# Exploring a minibinder against a Panacea domain-containing protein

The target was a Panacea domain-containing protein from Clostridioides.

Target sequence: MVNKSIFMDSRYSAKDVAIYVLWYCENKLNKAIDNLRLNKLLYLIQAKYLYLYNESIFLNLDERFEAWDYGPVMPKLWFEISKIFEFRIIKGFCPIDFNLFTKEEKEVIEEVLNITKNIDTWDLVKYLLDTYPVMWNYKIGDSSIPTQDIKFWVKENNGILIPKFLLEEKEVN

Starting binder: SKSEELKQKVADAMEDGDEDEAIKATREYLHQLSQMAKTDKKAKVAFLQGMHIAGLLSKEESDKRVAEVQ

A model of the two together, with the target as the first chain:
């Protein structure tokens, strides 16, 4: 697959990925999510894609995660989504063209969403903070997480995004 | 207080659409609350409410988690 992050005109933005995630969660998983959960899922999607394809799923160079006190955040995306997060604008509609994404991109996005669907947001937050604690130190100024650090993190986990203890569901139908 | 000052800065930046200030103020606000919340249930409630103000949690989710702390 060609690495689209090198080109100035990208097929999609991080916001397009976020809208896909929001739409899928609400319409395929019947579970609307908030901005906190969205950012954790996007981080996991990036990590999975880096592991499988050695490429960023976020195509623009300024689409970077930062280490905040409660896990990874893409700050400009957080700000953009905060303006729509109460409106449920994704319900029943998909405002993006799914043909913007390759098969590989769609599969990674949806796999991460399905494997995490029953995991509480705060359990995801704690897991991410506990796994690589040196990454999550607060910094005044630049808190950027280099893409290589995300790649290193997932490789140290042998490609396992979600440990088995988080996948066990307490209560079922 | 410093916490209330930061809370107001976040709210103002979000309302004004000032992205850079919203990011800066929100990072400072949540960092301060997270340090306080480590040992204090009351501060943990303030943190959860602050996450709603900062656009990270819906009102419903924030209220739910506040009730769980109580």
């Amino acid at each position: 697959m060609v690495n689209k992050s090198i080109f100035m005109d990208s097929r999609y933005s991080a916001k397009d990925v976020a809208i896909y995630v929001l739409w899928y969660c609400e319409n395929k998983l019947n579970k609307a999510i908030d901005n906190l959960r969205l950012n954790k899922l996007l981080y996991l999607i990036q990590a999975k894609y880096l592991y499988l394809y050695n490429e960023s799923i976020f195509l623009n160079l300024d689409e970077r995660f930062e280490a905040w006190d409660y896990g990874p955040v893409m700050p400009k995306l957080w700000f953009e989504i905060s303006k729509i997060f109460e409106f449920r604008i994704i319900k029943g509609f998909c405002p993006i063209d799914f043909n913007l994404f390759t098969k590989e991109e769609k599969e990674v996005i949806e796999e991460v969403l399905n494997i995490t669907k029953n995991i509480d947001t705060w359990d995801l937050v704690k897991y991410l903070l506990d796994t690589y604690p040196v990454m999550w130190n607060y910094k005044i100024g630049d808190s950027s997480i280099p893409t290589q650090d995300i790649k290193f993190w997932v490789k140290e986990n042998n490609g396992i995004l979600i440990p088995k203890f988080l996948l066990e569901e307490k209560e079922v139908n | 207080s410093k916490s209330e000052e930061l809370k107001q800065k976040v709210a103002d930046a979000m309302e004004d659409g000032d992205e850079d200030e919203a990011i800066k103020a929100t990072r400072e606000y949540l960092h301060q609350l997270s340090q306080m919340a480590k040992t204090d249930k009351k501060a943990k409630v303030a943190f959860l409410q602050g996450m709603h103000i900062a656009g990270l949690l819906s009102k419903e989710e924030s209220d739910k988690r506040v009730a769980e702390v109580q």

All structures and binding outcomes here were predicted by computation, not measured.

## Variant 1

The binder received tyrosine in place of Arg27, leucine in place of Gly55 and Arg65, and asparagine in place of Leu57. On the target, Arg27 had contacted Trp68, Lys139 and Ser143; Gly55, Asn35; Leu57, Leu36 and Trp122; and Arg65, Asp120 and Trp122.

Swapped into the starting baseline, these substitutions severely impaired predicted binding and were discarded. No reliable pose emerged, perhaps because hydrogen-bonding, salt-bridging and hydrophobic side chains were removed together.

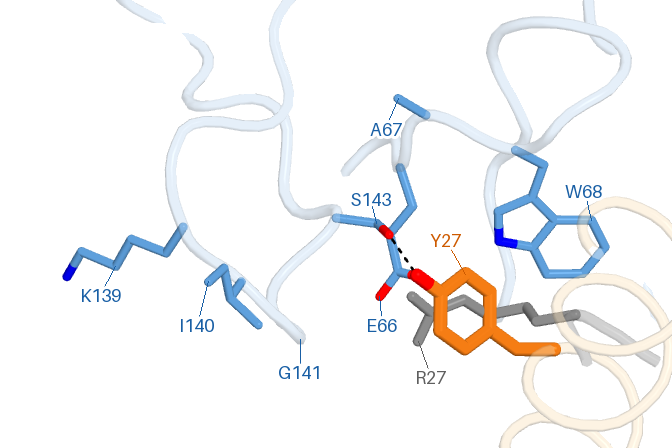
Tyrosine (new, orange) in place of Arg27 (old, gray), with target residues including Trp68, Lys139 and Ser143 in blue. Each close-up shows one of several predicted models, with close polar atoms joined by dashes; only those that persist from model to model count as bonds in the text.

## Variant 2

Serine went in place of Glu19, tyrosine of Ser34, arginine of Leu56 and asparagine of Arg65. On the target, Glu19 had touched Lys76 and Phe79; Ser34, Asp69 and Tyr70; Leu56, Asn35, Leu36 and Trp78; and Arg65, Asp120 and Trp122.

The computed verdict was a much worse binder, so the baseline stood. The variant could not be placed with confidence. Forcing Arg56's charge into a hydrophobic site was one plausible cause.

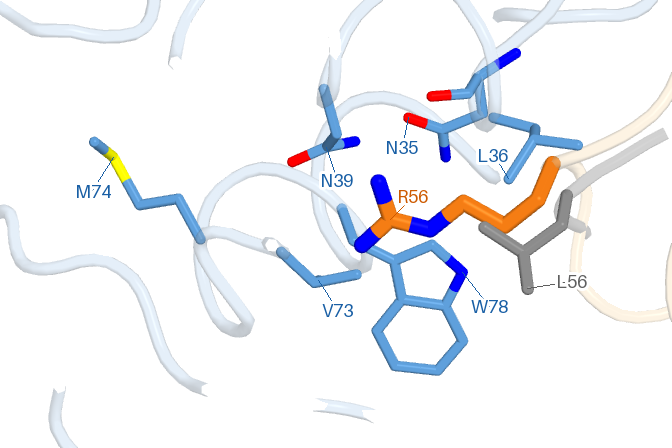
Arginine in place of Leu56, overlaid on the baseline pose near target Asn35, Leu36 and Trp78.

## Variant 3

This variant had leucine in place of Ser34 and alanine in place of Gly50. Ser34 had hydrogen-bonded to target Asp69 and touched target Tyr70; Gly50 had no consistent target contact.

Following these substitutions, the complex showed greatly improved predicted binding, and both entered the baseline. Leu34 rested against target Asp69. Binder Ile23 gained target Lys76 and Phe79, and binder Ser58 gained a backbone hydrogen bond to target Asp34, though some packing elsewhere disappeared. Alanine may have steadied the third helix, but neither substitution was tested alone.

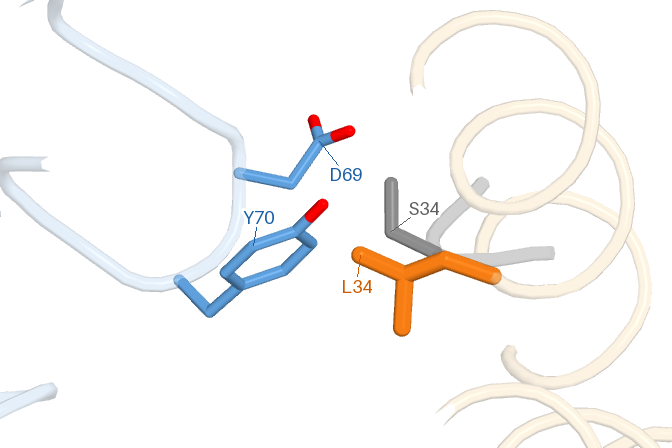
Leucine in place of Ser34, beside target Asp69 and Tyr70.

## Variant 4

The second helix took valine in place of Leu30, which had leaned on target Tyr70, and arginine in place of Gln35, which had grazed target Asp69.

For this variant, predicted binding deteriorated sharply, and neither substitution was kept. Its pose was uncertain. Valine, shorter and less suited to helices, may have supported the target's ring poorly.

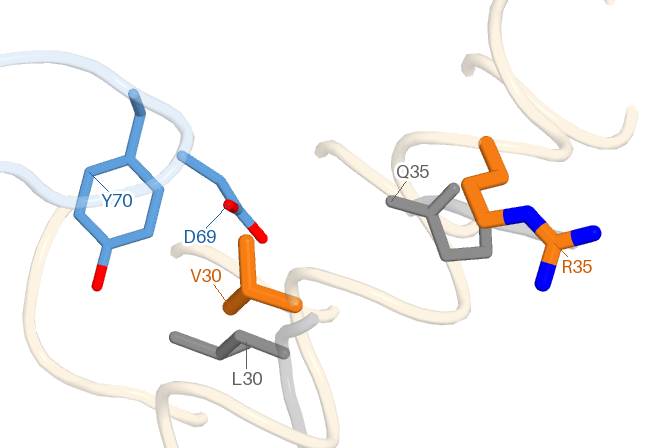
Valine in place of Leu30 and arginine in place of Gln35, near target Asp69 and Tyr70.

## Variant 5

Asparagine went in place of Ala25, valine of Thr26, serine of Leu34 and alanine of Lys44. Thr26 had touched target Trp78, and Leu34 target Asp69; the others had no lasting target contact.

Placed in the baseline, these substitutions shifted predicted binding favorably, and all were kept. Val26 still met target Trp78, while binder Ser34 and Gln35 hydrogen-bonded to target Asp69. Binder Met14 gained packing against target Trp78 and a backbone hydrogen bond to target Lys83. Trading threonine's hydroxyl for a methyl may have suited the aromatic neighbor, though the new bonds could also have contributed.

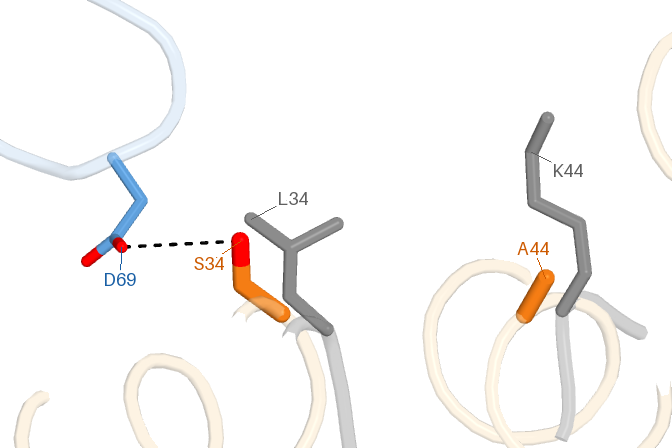
Serine in place of Leu34 and alanine in place of Lys44, with target Asp69.

## Variant 6

The binder received alanine in place of Gly17, a loop residue without steady target contact, and asparagine in place of Val26, which had touched target Trp78.

This variant was expected to bind about as well as the baseline, which stayed. Asn26 still lay against the target's ring, suggesting that this position did not strictly require a hydrophobic side chain.

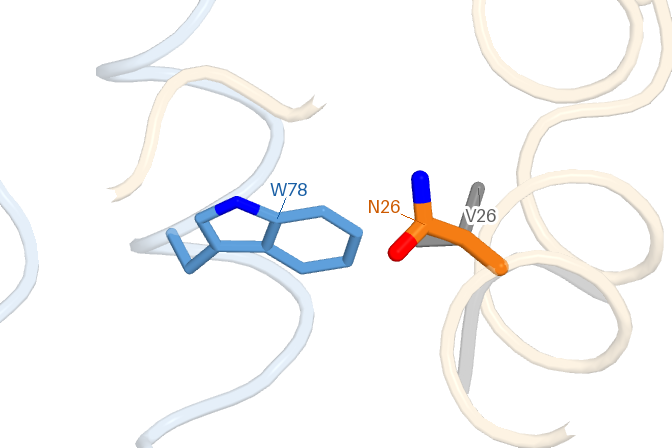
Asparagine in place of Val26, beside target Trp78.

## Variant 7

Threonine went in place of Met14, isoleucine of Glu19, and tyrosine of both Gly55 and Leu56. On the target, Met14 had contacted Trp78, Phe79 and Lys83; Glu19, Phe79; Gly55, Asn35; and Leu56, Asn35, Leu36, Tyr70 and Trp78.

Introduced into the baseline, the set badly impaired modelled binding and was dropped. No dependable pose was found; adjacent bulky rings may have crowded the binder's loop.

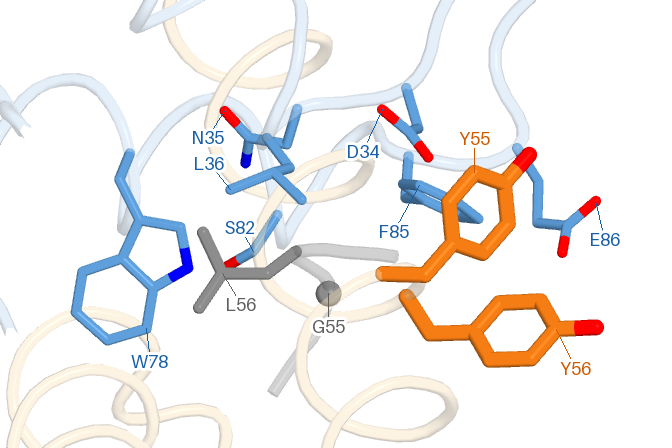
Tyrosines in place of Gly55 and Leu56, overlaid on the baseline pose near target Asn35, Leu36, Trp78 and Phe85.

## Variant 8

This variant had isoleucine in place of Leu30, which had touched target Tyr70, and proline in place of Leu56. Besides its packing, Leu56 had formed backbone-to-backbone hydrogen bonds with target Asn35 and Leu36.

Afterward, the complex showed much weaker predicted binding, and the baseline stood. Ile30 met target Trp78, while Pro56 only brushed target Ile33 and Phe85. Binder Gly55 and Ser58 also lost their backbone bonds to the target. Proline lacks an amide hydrogen and restricts backbone shape, so it probably disrupted the loop's pairing.

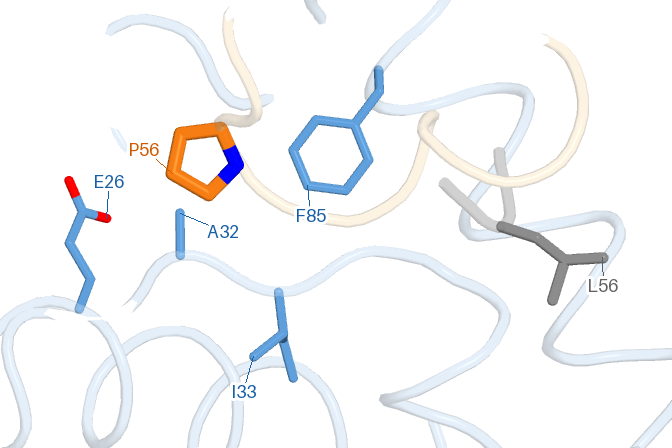
Proline in place of Leu56, with the old binder overlaid on the new pose near target Ile33 and Phe85.

## Variant 9

Arginine went in place of His31, which had hydrogen-bonded to target Asp69 and Tyr138, and lysine in place of Arg65, which had rested on target Trp122.

For this variant, predicted binding persisted essentially unchanged, and the baseline was retained. Arg31 only skimmed histidine's partners, while Lys65 preserved the packing. The histidine's bonds therefore seemed dispensable here.

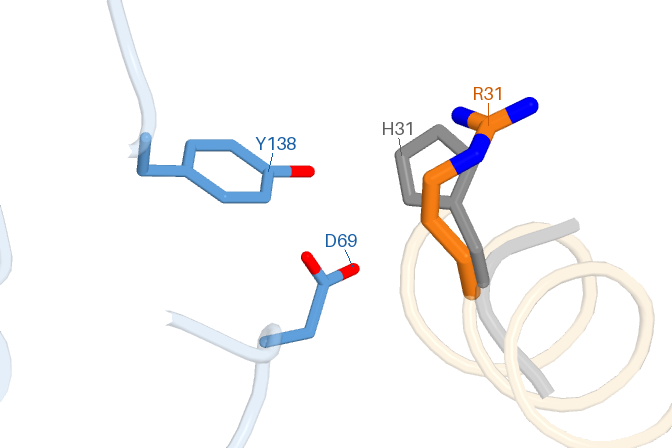
Arginine in place of His31, near target Asp69 and Tyr138.

## Variant 10

Histidine went in place of Arg27 and Glu61, lysine of Leu30 and isoleucine of Phe47. Arg27 had contacted target Trp68 and Ser143, while Leu30 and Phe47 had touched target Tyr70. Glu61 had hydrogen-bonded to target Trp122, near the like-charged target Asp120.

In the baseline, these substitutions shifted computed binding very unfavorably and were rejected. The binder's placement was unresolved. Lysine's charge and the loss of phenylalanine's ring may have spoiled packing around target Tyr70.

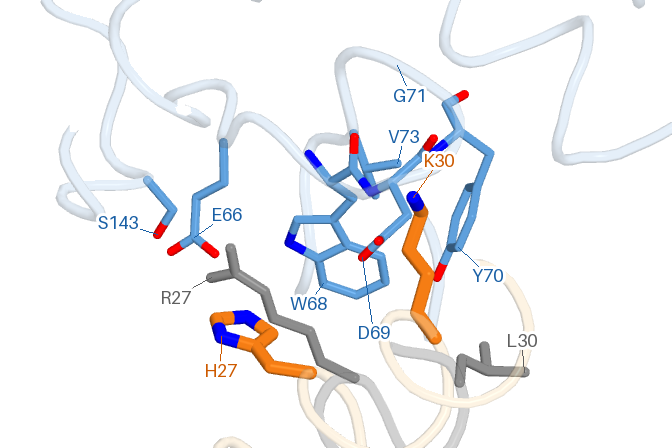
Histidine in place of Arg27 and lysine in place of Leu30, overlaid on the baseline pose near target Trp68, Tyr70 and Ser143.

## Variant 11

The binder received valine in place of Ile23, which had spanned target Pro75, Lys76, Trp78 and Phe79, and tyrosine in place of Phe47, which had touched target Tyr70.

This variant was predicted to bind less avidly than the baseline and was dropped. Val23 reached only target Trp78 and Phe79, Tyr47 merely grazed target Asp69 and Tyr70, and binder Gln35 lost its bond to target Asp69. Reduced packing at either site could explain the decline.

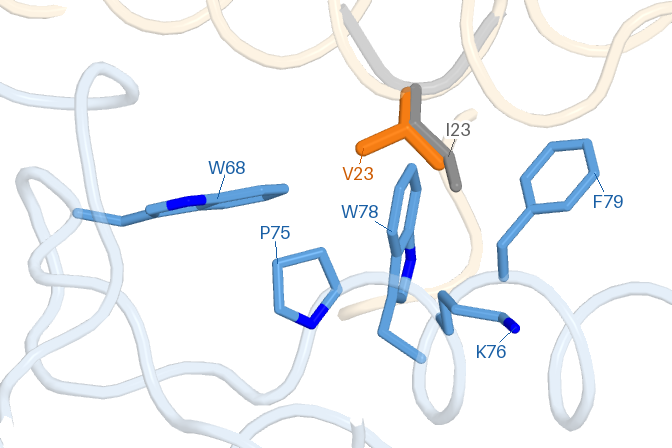
Valine in place of Ile23, near target Pro75, Lys76, Trp78 and Phe79.

## Variant 12

The loop took arginine in place of Gly55 and valine in place of Leu56. Between them, the old residues had made backbone bonds to target Asn35 and Leu36 and touched target Leu36, Tyr70 and Trp78.

Swapped in, the pair did not appreciably alter predicted binding, and the baseline stayed. Those contacts survived, and Arg55 reached target Ser82 and Phe85, although binder Met51 lost target Leu36. The loop apparently tolerated new side chains when its backbone pairing and hydrophobic contact held.

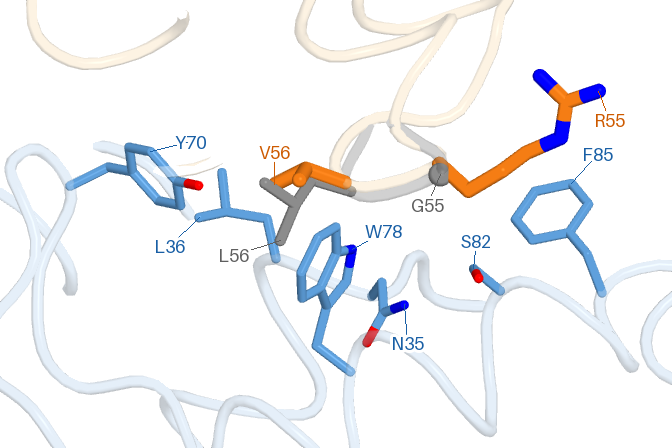
Arginine in place of Gly55 and valine in place of Leu56, near target Asn35, Leu36, Trp78 and Phe85.

## Variant 13

Valine went in place of Ser34, which had hydrogen-bonded to target Asp69, and glycine in place of Ala37, which had no regular target contact.

Computationally, this was probably a neutral change, and it was not adopted. Val34 still touched target Asp69, but the hydrogen bonds to it from binder positions 34 and 35 disappeared. They may have been worth little because water competes for such partners.

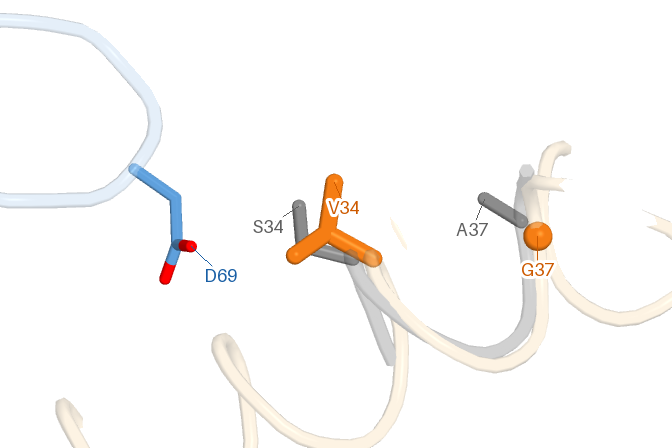
Valine in place of Ser34 and glycine in place of Ala37, with target Asp69.

## Variant 14

This variant had valine in place of Ala22, which had touched target Phe79, and leucine in place of Phe47, which had touched target Tyr70.

Following these substitutions, the complex showed severely impaired predicted binding, so neither was kept. Both positions retained their partners, but binder Met14 lost target Trp78, Phe79 and Lys83. Valine's added bulk may have displaced the first helix, although the missing ring at position 47 could also have mattered.

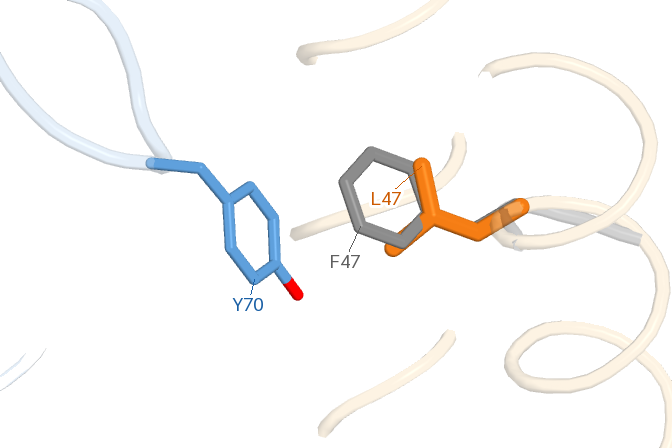
Leucine in place of Phe47, beside target Tyr70.

## Variant 15

Methionine went in place of Arg27, which had lain against target Trp68 and hydrogen-bonded to target Ser143. Phenylalanine went in place of Ala54, whose backbone had bonded to target Trp78.

For this variant, modelled binding deteriorated greatly, and the baseline stood. Met27 kept only the packing, while Phe54 kept the backbone bond. Binder Met14 lost target Trp78 and Lys83, and binder Ala22 lost target Phe79. A new salt bridge from binder Glu19 to target Lys83 apparently could not compensate.

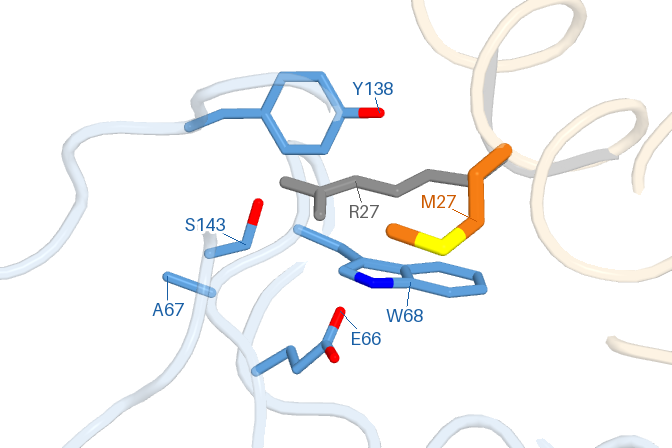
Methionine in place of Arg27, near target Trp68 and Ser143.

## Variant 16

The binder received histidine in place of Ala54, whose backbone had bonded to target Trp78, and isoleucine in place of Leu57, which had touched target Leu36 and Trp122.

Placed in the baseline, the pair shifted predicted binding unfavorably and was discarded. His54 kept the bond, but Ile57 exchanged target Trp122 for target Asp34, a poorer hydrophobic partner. Binder Ser58 lost its backbone bond, and binder Met14 again lost target Trp78 and Lys83, hinting that bulk at position 54 disturbed the fit.

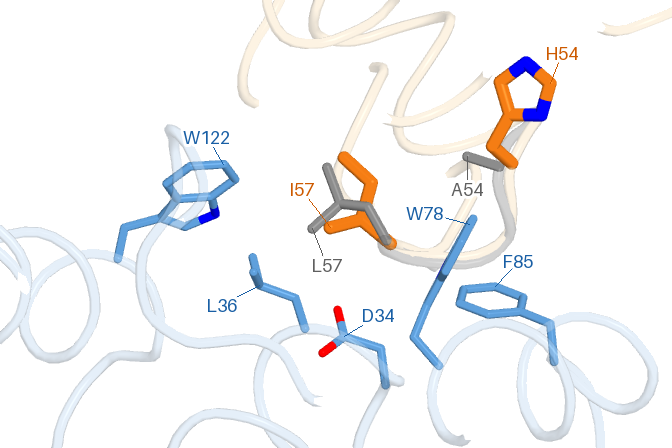
Histidine in place of Ala54 and isoleucine in place of Leu57, near target Asp34, Leu36, Trp78 and Trp122.

## Variant 17

Leucine went in place of Glu19, isoleucine of Arg27 and Leu30, and tyrosine of Arg65. On the target, Glu19 had touched Phe79; Arg27, Trp68 and Ser143; Leu30, Tyr70; and Arg65, Trp122.

This variant was expected to bind far less avidly than the baseline and was dropped. Without a trustworthy pose the cause remained unclear, although the branched isoleucines may have fitted the second helix's contacts poorly.

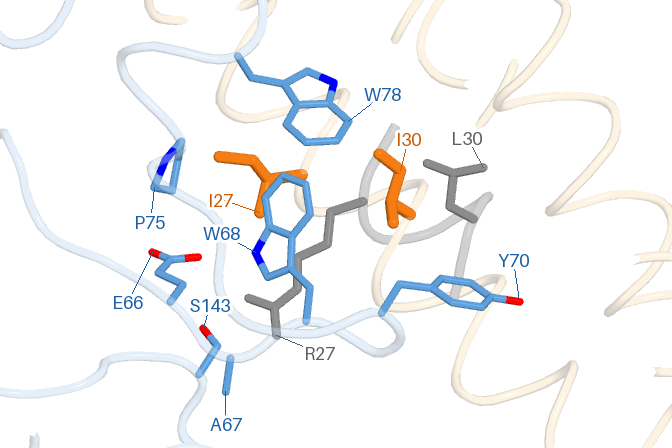
Isoleucines in place of Arg27 and Leu30, near target Trp68, Tyr70 and Ser143.

## The final design and what the target favored

Variant 5 was the best overall, with far better predicted binding than the start and a confidently modelled interface. It carried asparagine in place of Ala25, valine in place of Thr26, and alanine in place of Lys44 and Gly50; position 34 had returned to serine.

Final binder: SKSEELKQKVADAMEDGDEDEAIKNVREYLHQLSQMAKTDKKAAVAFLQAMHIAGLLSKEESDKRVAEVQ

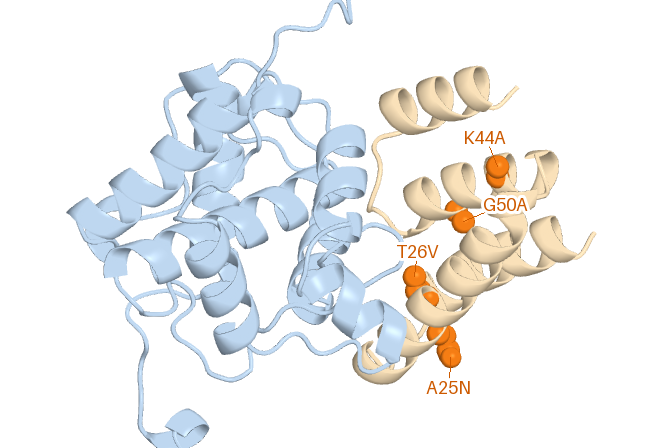
The final complex, with the target pale blue, the binder pale orange and side chains differing from the start as orange spheres.

The predictions favored close hydrophobic packing against the target's aromatic residues. Binder Met14, a small Ala22 and a full-sized Ile23 covered the patch around target Trp78 and Phe79. Binder Leu30 and Phe47 met target Tyr70, and binder Leu48, Met51 and Leu57 met target Trp122.

They also favored a binder loop whose backbone paired with target Asn35 and Leu36, with leucine or valine at position 56. Binder Arg27 combined packing on target Trp68 with a hydrogen bond to target Ser143, and every variant replacing it or binder Leu30 fared far worse. Binder positions 26, 31 and 34 were more forgiving.

Because substitutions always came in groups, individual preferences remained inferences. With that caution, the predictions argued against proline, charge or a large ring at binder position 56, extra bulk at 22 or 54, and smaller side chains at 23 or 47.